Researcher: The target is a DUF1904 domain-containing protein from Mollicutes: MPIIKFSGLEKEQVNQFSKNIQTIAELVKADPKNIFVIWENSEVFVTEPSTKPIYVTVEWMARPDKEQLLADFIVDYFKDYSQKVWVFFTDVNSKLYAHRKKLG

The starting binder is a nanobody: QVQLQESGGGLVQPGGSLRLSCAASGFTVSSYTMSWVRQAPGEGREWVSTIMKSSGSTYYADSVKGRFTIARDNVKNTLYLLMDSLKSDDTAVYYCARLPTALDGETYWGQGTQVTVSS

Predicted structure:
């Protein structure tokens, strides 16, 4: 159940990325209905702004076996646009609530 | 025009080996993240292996780790899947795919090659 958040991109770039939710689900063996892509309308400031930096945070259950694969997919997806893609993972295993229930 | 053509499938005994090939045209295989995906009769598609364009790092589904090897040959512009220690569960149509990028959001698929592992 990854929630993938992008900073340093235009809304349309993130919308275009979101068309890959089915592909991501296949790669990481997840239900595509549980994958969210979020555009964070924010800029990333670095010492070399020509790198077009992208800061990505992923809120996900602990899936250490799939983290490198998802991070590499995101980096390779933006490789021809950006020279600096940073992906961070945060475990969220026990705090999901939906439909008036705790789902885990 | 982007085209992918798989070959090298066939009938093989359990414990046997095969090498699948995916000949690419219209693009350079090392410039894209490439995958193998399989589909058994009556099943959904199952991801098998991926090789990353930038790092060349390889990833495998748990069901094939230690038995299958993904590789690419830039001279022949061809992606390979080396399959060892084949099991009946490996029986499927195998497809190669070129994964999307920020500049081209399409997945490109080959037509598939049949692998049958039978006693």
């Amino acid at each position: 159940m990854p929630i993938i958040k992008f900073s340093g991109l235009e809304k349309e770039q993130v919308n275009q990325f979101s068309k890959n939710i089915q592909t991501i689900a296949e790669l990481v063996k997840a239900d595509p209905k549980n994958i969210f892509v979020i555009w964070e309308n924010s800029e990333v400031f670095v010492t070399e702004p020509s790198t077009k930096p992208i800061y990505v945070t992923v809120e996900w259950m602990a899936r250490p076996d799939k983290e490198q694969l998802l991070a590499d997919f995101i980096v390779d997806y933006f490789k021809d646009y950006s020279q600096k893609v940073w992906v961070f993972f945060t475990d969220v295993n026990s705090k999901l609530y939906a439909h008036r229930k705790k789902l885990g | 025009q982007v085209q992918l053509q798989e070959s090298g499938g066939g009938l093989v005994q359990p414990g046997g080996s095969l090498r699948l090939s995916c000949a690419a045209s219209g693009f350079t295989v090392s410039s894209y993240t490439m995958s193998w995906v399989r589909q058994a009769p009556g099943e959904g598609r199952e991801w098998v292996s991926t090789i990353m364009k930038s790092s060349g790092s390889t990833y495998y589904a748990d069901s094939v780790k230690g038995r299958f090897t993904i590789a690419r040959d830039n001279v022949k512009n061809t992606l390979y899947l080396l399959m060892d220690s084949l099991k009946s569960d490996d029986t499927a149509v195998y497809y190669c795919a070129r994964l999307p990028t920020a500049l081209d959001g399409e997945t490109y698929w080959g037509q598939g090659t049949q692998v049958t592992v039978s006693s």

How does it sit, numbering each chain sequentially?

Modeller: All structures and binding effects here are computed, not measured. The binder's Thr33, Lys53 and Ser54 hydrogen-bond to target Asp76, while its Met52 and Tyr59 lie along the same helix, near target Asp72. In CDR3, Ala102 rests against target Tyr77 and Phe78. Framework Trp47 covers target Leu27 and Leu69.

Researcher: Does p.Thr101Gly with p.Leu103Ile make this nanobody a better binder?

Modeller: No, it is predicted to be a worse one. In CDR3, Gly101 gains a backbone hydrogen bond to target Tyr77, but Ile103 loses leucine's contact with target Asp80. The pose shifts, perhaps because glycine loosens the loop. The starting design remains our baseline.

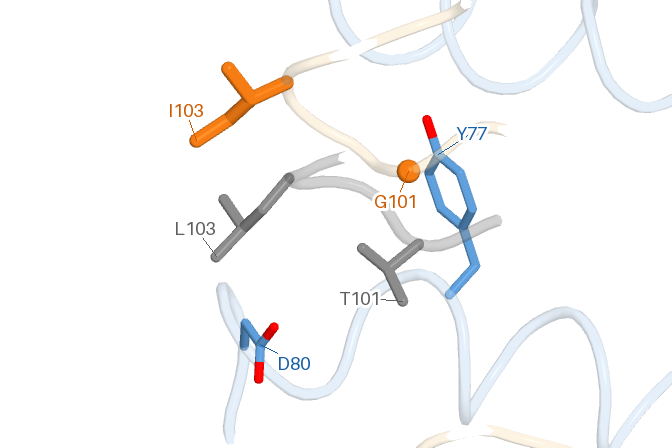
Replacements p.Thr101Gly and p.Leu103Ile near target Tyr77 and Asp80, with old side chains gray, new ones orange and target residues blue. Only one of the repeated predictions is pictured each time, with dashes for its possible hydrogen bonds; the text follows the consensus of the predictions, so the two can differ.

Researcher: Predict the consequence of p.Met52Phe with p.Lys53Tyr for target engagement.

Modeller: Probably stronger engagement. In CDR2, Phe52 keeps methionine's contacts and adds target Leu69 and Phe73, a hydrophobic patch that plausibly suits a ring. Tyr53 gives up the salt bridge to target Asp80 but still lies against Lys79. Both replacements enter the baseline.

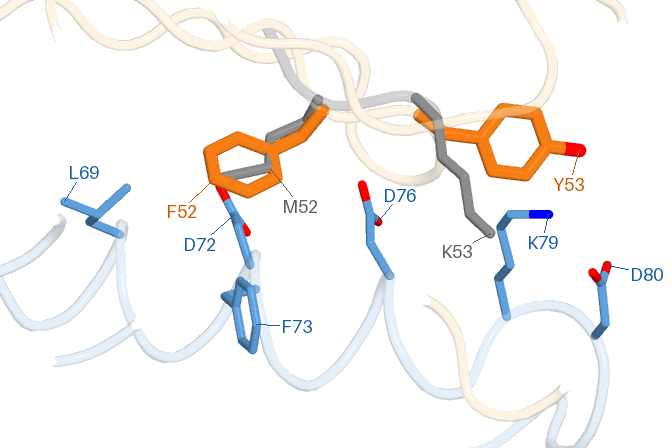
Replacements p.Met52Phe and p.Lys53Tyr with target Leu69, Phe73, Lys79 and Asp80.

Researcher: Could p.Pro100Ser with p.Gly105Tyr weaken the interaction?

Modeller: Unlikely; it is expected to stay similar. Both original CDR3 residues only graze the target. Ser100 hydrogen-bonds to target Asn20 and Tyr105 meets target Gln16, but binder Ser57 loses its bond to target Asp72, possibly offsetting them. The baseline stands.

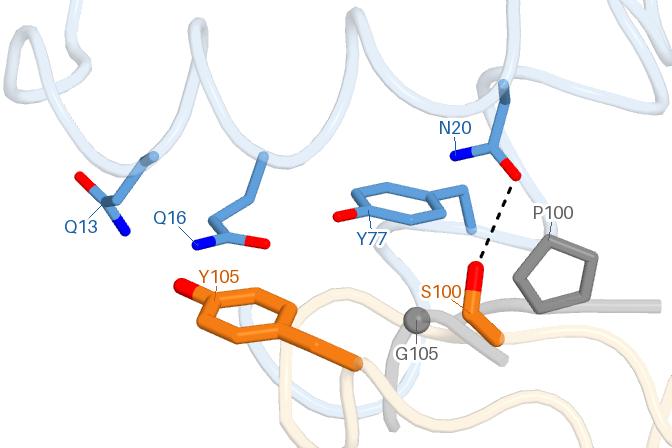
Replacements p.Pro100Ser and p.Gly105Tyr with target Gln16 and Asn20.

Researcher: Does the variant with p.Ser31Tyr and p.Ala102Val enhance binding?

Modeller: No, it reduces predicted binding. Tyr31 in CDR1 keeps the backbone bond to target Lys79, and Val102 reaches only alanine's partners, target Tyr77 and Phe78. The extra bulk finds nothing new, though these contacts don't explain the decline.

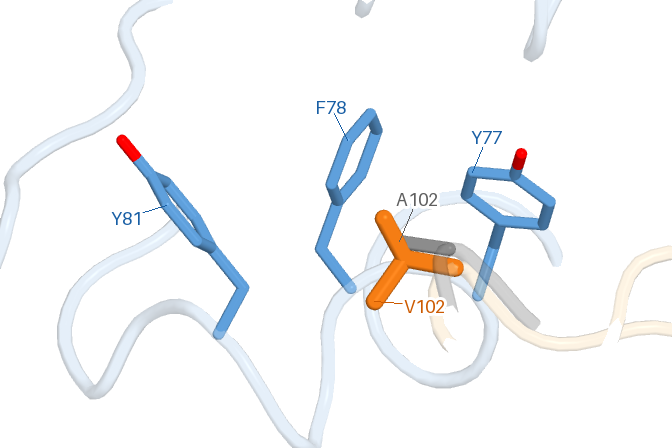
Replacement p.Ala102Val with target Tyr77, Phe78 and Tyr81.

Researcher: Describe how the variant with p.Phe52His and p.Leu103Arg binds compared with the baseline.

Modeller: It is predicted to bind far more weakly. No reliable pose emerges, so the new contacts are unknown. Polar histidine may suit target Leu69 and Phe73 poorly, but arginine, replacing the leucine beside target Asp80, could also contribute.

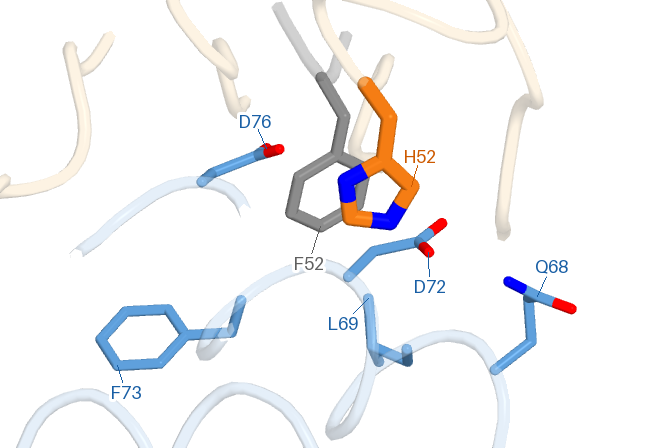
Replacement p.Phe52His with target Leu69, Asp72 and Phe73.

Researcher: How's binding affected by p.Phe52His with p.Ser54Glu?

Modeller: Very negatively, in the prediction, and again the placement is uncertain. Besides losing the phenyl ring, the binder swaps a serine that hydrogen-bonds to target Asp76 for a carboxylate that may repel it.

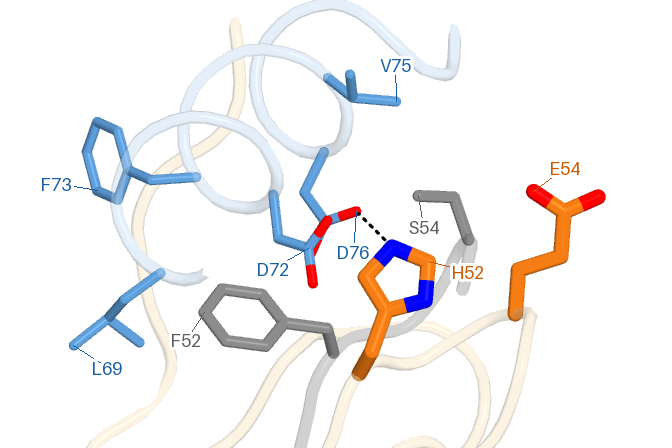
Replacements p.Phe52His and p.Ser54Glu with target Phe73 and Asp76.

Researcher: Does p.Phe52Arg with p.Ser54Glu make a better binder?

Modeller: No, a worse one, as modelled. Arg52 forms salt bridges with target Asp72 and Asp76 but leaves Leu69 and Phe73, and Glu54 finds no steady partner. Charge pairing apparently cannot cover the combined losses.

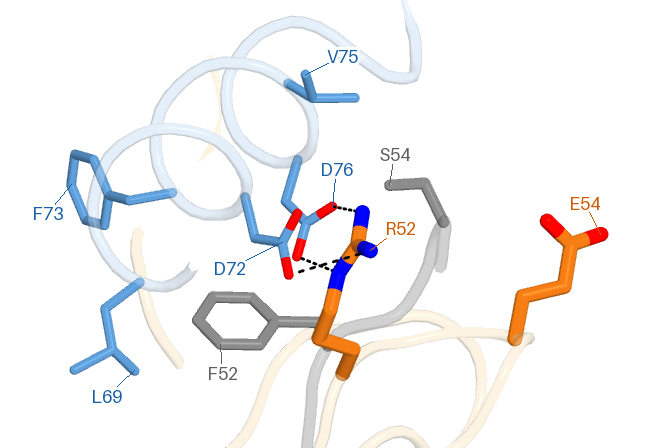
Replacements p.Phe52Arg and p.Ser54Glu with target Asp72 and Asp76.

Researcher: What do you predict for engagement with p.Phe52Val and p.Tyr53Phe?

Modeller: Probably weaker engagement. Val52 touches only target Asp72, whereas Phe53 preserves tyrosine's contacts with target Asp76 and Lys79. That suggests valine is too short, though the replacements aren't separated.

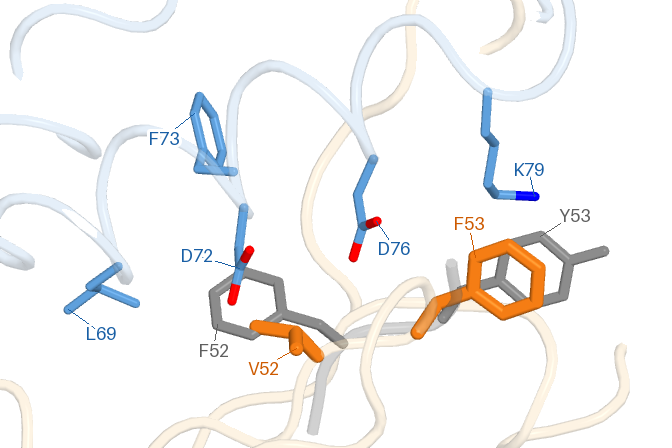
Replacements p.Phe52Val and p.Tyr53Phe with target Asp72, Asp76 and Lys79.

Researcher: Could p.Phe52Asn weaken the interaction?

Modeller: Yes, it is predicted to weaken it greatly. Asn52 hydrogen-bonds to target Asp76 but loses Leu69 and Phe73. As a lone replacement, it suggests that a polar bond here is no substitute for hydrophobic coverage.

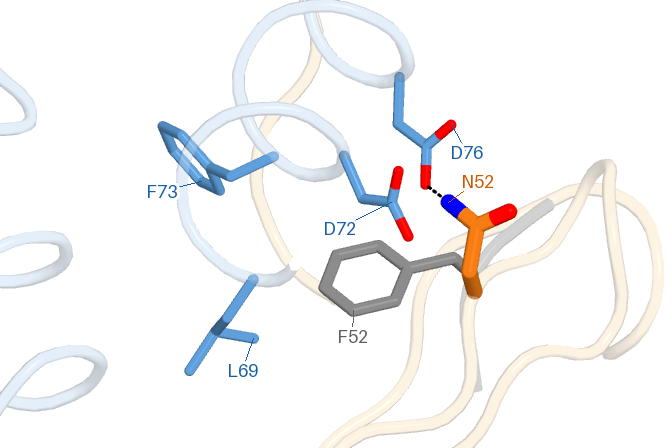
Replacement p.Phe52Asn with target Leu69, Phe73 and Asp76.

Researcher: Does p.Tyr53Lys with p.Thr101Ile enhance binding?

Modeller: No, computed binding falls sharply. Lys53 regains the salt bridge to target Asp80 but loses the ring's contact with Lys79, and binder Ser31 loses its bond to that lysine too. Binder position 101 only skims the target either way, so its share is unclear.

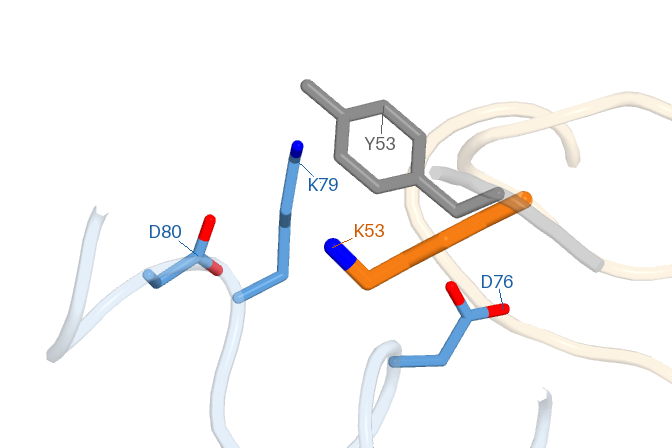
Replacement p.Tyr53Lys with target Asp76, Lys79 and Asp80.

Researcher: How does the variant with p.Ala102Ile and p.Leu103Met compare with the baseline?

Modeller: It is predicted to bind more tightly. Ile102 keeps alanine's contacts, including the backbone-to-backbone bond with target Tyr77, and extends to Gln13 and Tyr81, plausibly filling this aromatic patch better. Met103 loses leucine's contact with target Asp80 and merely brushes Lys79. Both join the baseline.

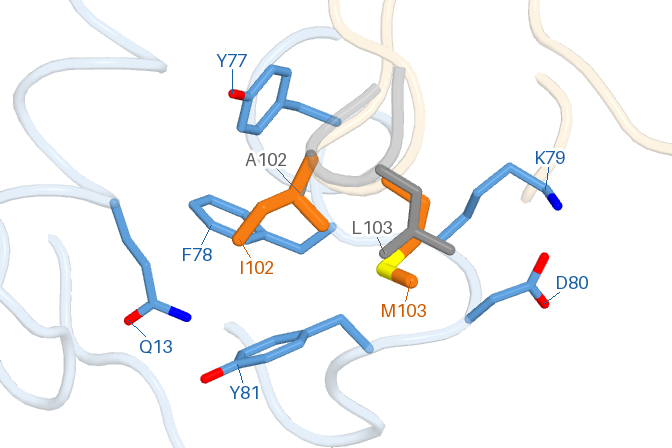
Replacements p.Ala102Ile and p.Leu103Met with target Gln13, Tyr77, Asp80 and Tyr81.

Researcher: How's binding affected by p.Tyr59Phe with p.Ile102Thr?

Modeller: Negatively, by a large predicted margin. Phe59 lacks the hydroxyl that bonds to target Lys66, and the smaller, polar Thr102 no longer reaches target Gln13 or Tyr81. Either loss could matter.

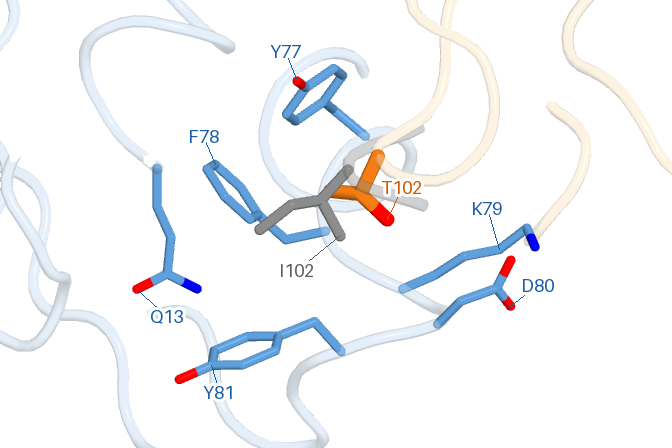
Replacement p.Ile102Thr with target Gln13, Tyr77 and Tyr81.

Researcher: Does p.Met103Asp make a better binder?

Modeller: No, a far worse one is predicted. Methionine makes little contact, but aspartate puts a negative charge close to target Asp80. Repulsion is the likely cost, so even a loosely engaged position can do harm.

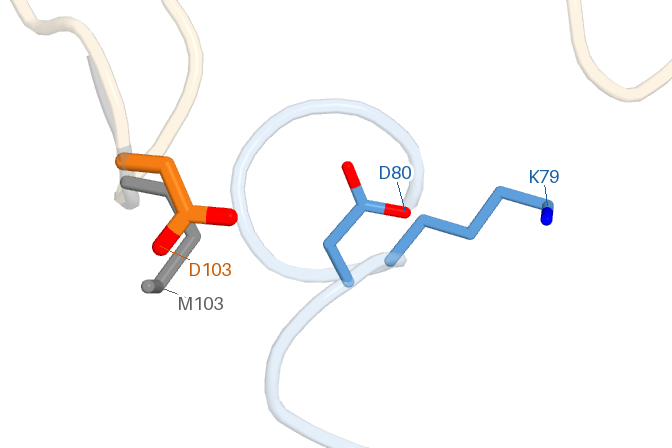
Replacement p.Met103Asp with target Lys79 and Asp80.

Researcher: Predict the consequence of p.Ser31Tyr with p.Ile102Trp.

Modeller: Probably much weaker engagement. Trp102 still meets the target's aromatic patch but loses its Gln13, and Tyr31 loses the backbone bond to target Lys79. Tryptophan may be too bulky, though the tyrosine could share the blame.

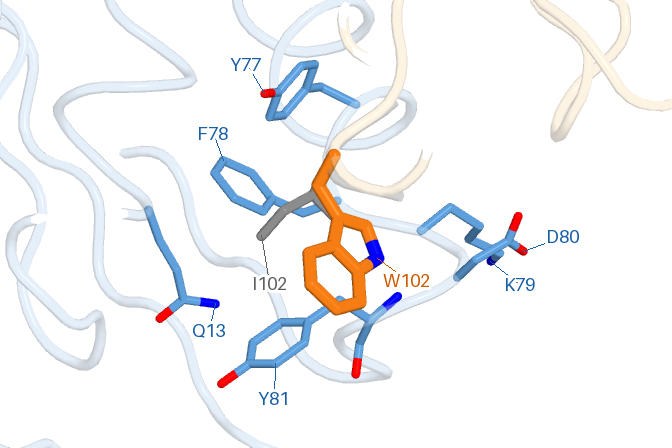
Replacement p.Ile102Trp with target Gln13, Tyr77, Phe78 and Tyr81.

Researcher: Could p.Pro100Gly with p.Ile102Gly weaken the interaction?

Modeller: Yes, severe weakening is expected. Gly102 retains only the backbone bond to target Tyr77, with all side-chain packing gone. Binder position 100 stays marginal, but the glycines may also make CDR3 floppier.

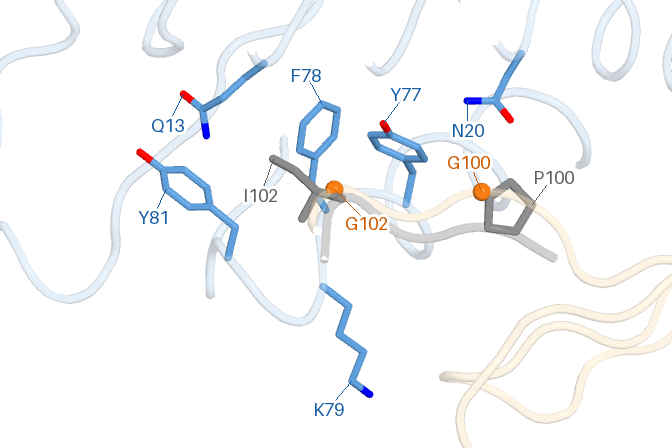
Replacements p.Pro100Gly and p.Ile102Gly with target Asn20, Tyr77 and Phe78.

Researcher: Does p.Ile102Thr alone enhance binding?

Modeller: No, it greatly reduces modelled binding. Threonine keeps target Tyr77 and Phe78 but misses Gln13 and Tyr81. This isolates binder position 102 and suggests that isoleucine's length and nonpolar character matter.

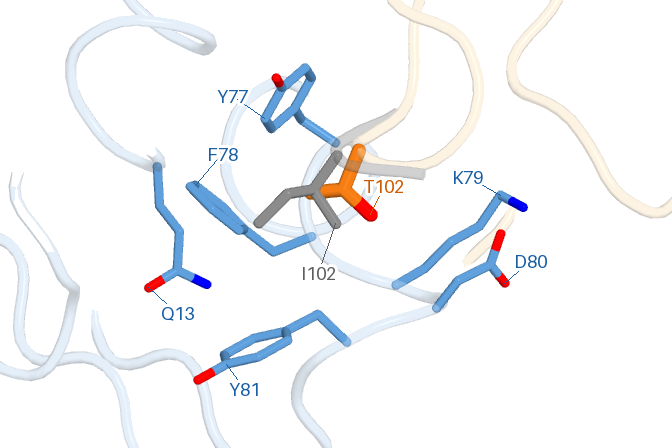
Replacement p.Ile102Thr with target Gln13, Phe78 and Tyr81.

Researcher: Describe how the variant with p.Tyr53Lys and p.Ile102Ala binds.

Modeller: Far more weakly than the baseline, by prediction. Both positions return to their starting residues. Lys53 recovers the salt bridge to target Asp80, while Ala102 falls short of target Gln13 and Tyr81. The bridge apparently doesn't compensate.

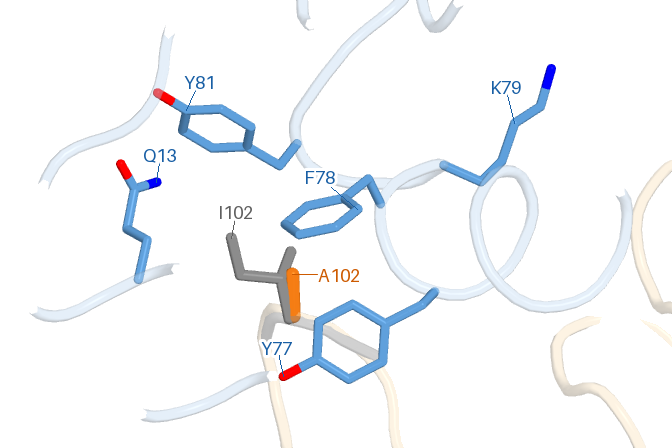
Replacement p.Ile102Ala with target Gln13, Tyr77 and Tyr81.

Researcher: How's binding affected by p.Thr33Asp with p.Ser54Asp?

Modeller: The predicted effect is strongly negative. Both original hydroxyls hydrogen-bond to target Asp76, so carboxylates there would probably repel it. Without a dependable pose, that remains an inference.

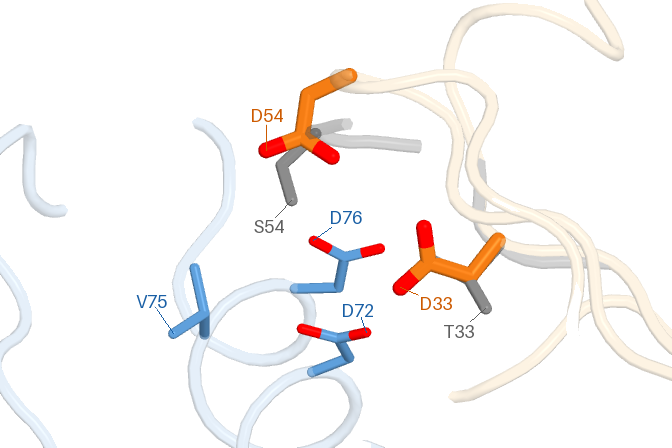
Replacements p.Thr33Asp and p.Ser54Asp laid onto the baseline's pose, with target Asp72 and Asp76.

Researcher: Does p.Gly105Tyr alone make a better binder?

Modeller: Yes, it is predicted to. Where glycine hardly reaches target Asn20, the ring lies against Gln16 and Tyr77, and binder Met103 now meets target Asp80 and Tyr81. The earlier neutral variant also carries p.Pro100Ser and has different CDR3 neighbours, either of which might explain the difference. This replacement is kept.

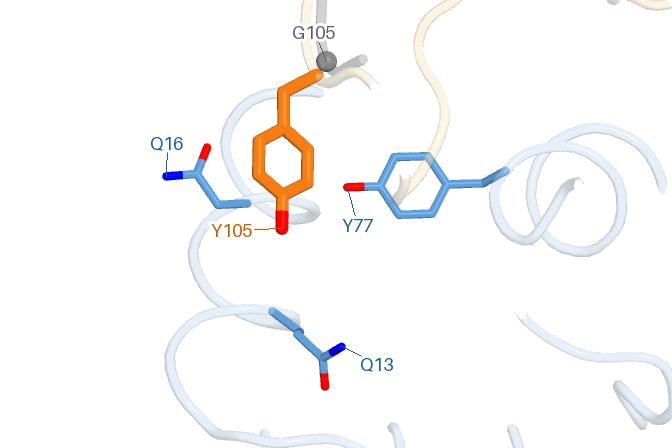
Replacement p.Gly105Tyr with target Gln13, Gln16 and Tyr77.

Researcher: Which design is best overall?

Modeller: The one carrying p.Met52Phe, p.Lys53Tyr, p.Ala102Ile, p.Leu103Met and p.Gly105Tyr, with a confidently modelled interface and far better predicted binding than the start: QVQLQESGGGLVQPGGSLRLSCAASGFTVSSYTMSWVRQAPGEGREWVSTIFYSSGSTYYADSVKGRFTIARDNVKNTLYLLMDSLKSDDTAVYYCARLPTIMDYETYWGQGTQVTVSS

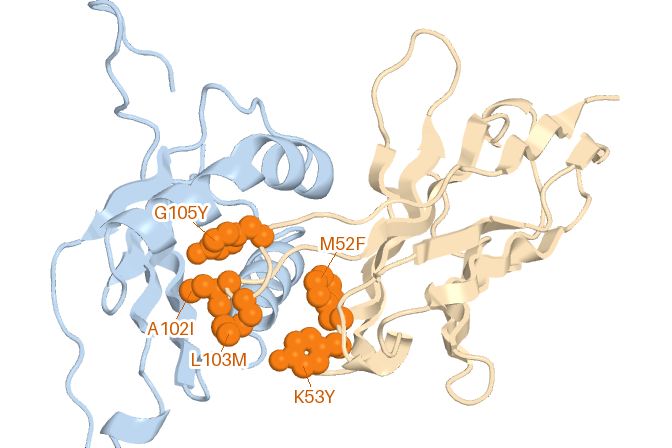
The final complex, with the target pale blue, the binder pale orange and changed side chains as orange spheres.

Researcher: What does this target want from a binder?

Modeller: The predictions favor two well-fitted hydrophobic anchors: phenylalanine at binder position 52, over target Leu69 and Phe73, and isoleucine at binder position 102, among target Gln13, Tyr77, Phe78 and Tyr81. They also favor binder Tyr105 against target Gln16 and Tyr77. Binder Tyr53 beside target Lys79 and Met103 beside target Asp80 fit too, though neither is shown to beat its starting residue alone.

Around the anchors, they favor keeping small hydroxyl side chains at binder positions 33 and 54 for target Asp76. They disfavor acidic residues facing target Asp76 or Asp80, smaller or polar anchors, and probably extra glycines in CDR3 or tryptophan at position 102. Where an anchor's packing is lost, no new hydrogen bond or salt bridge tried here restores the predicted binding.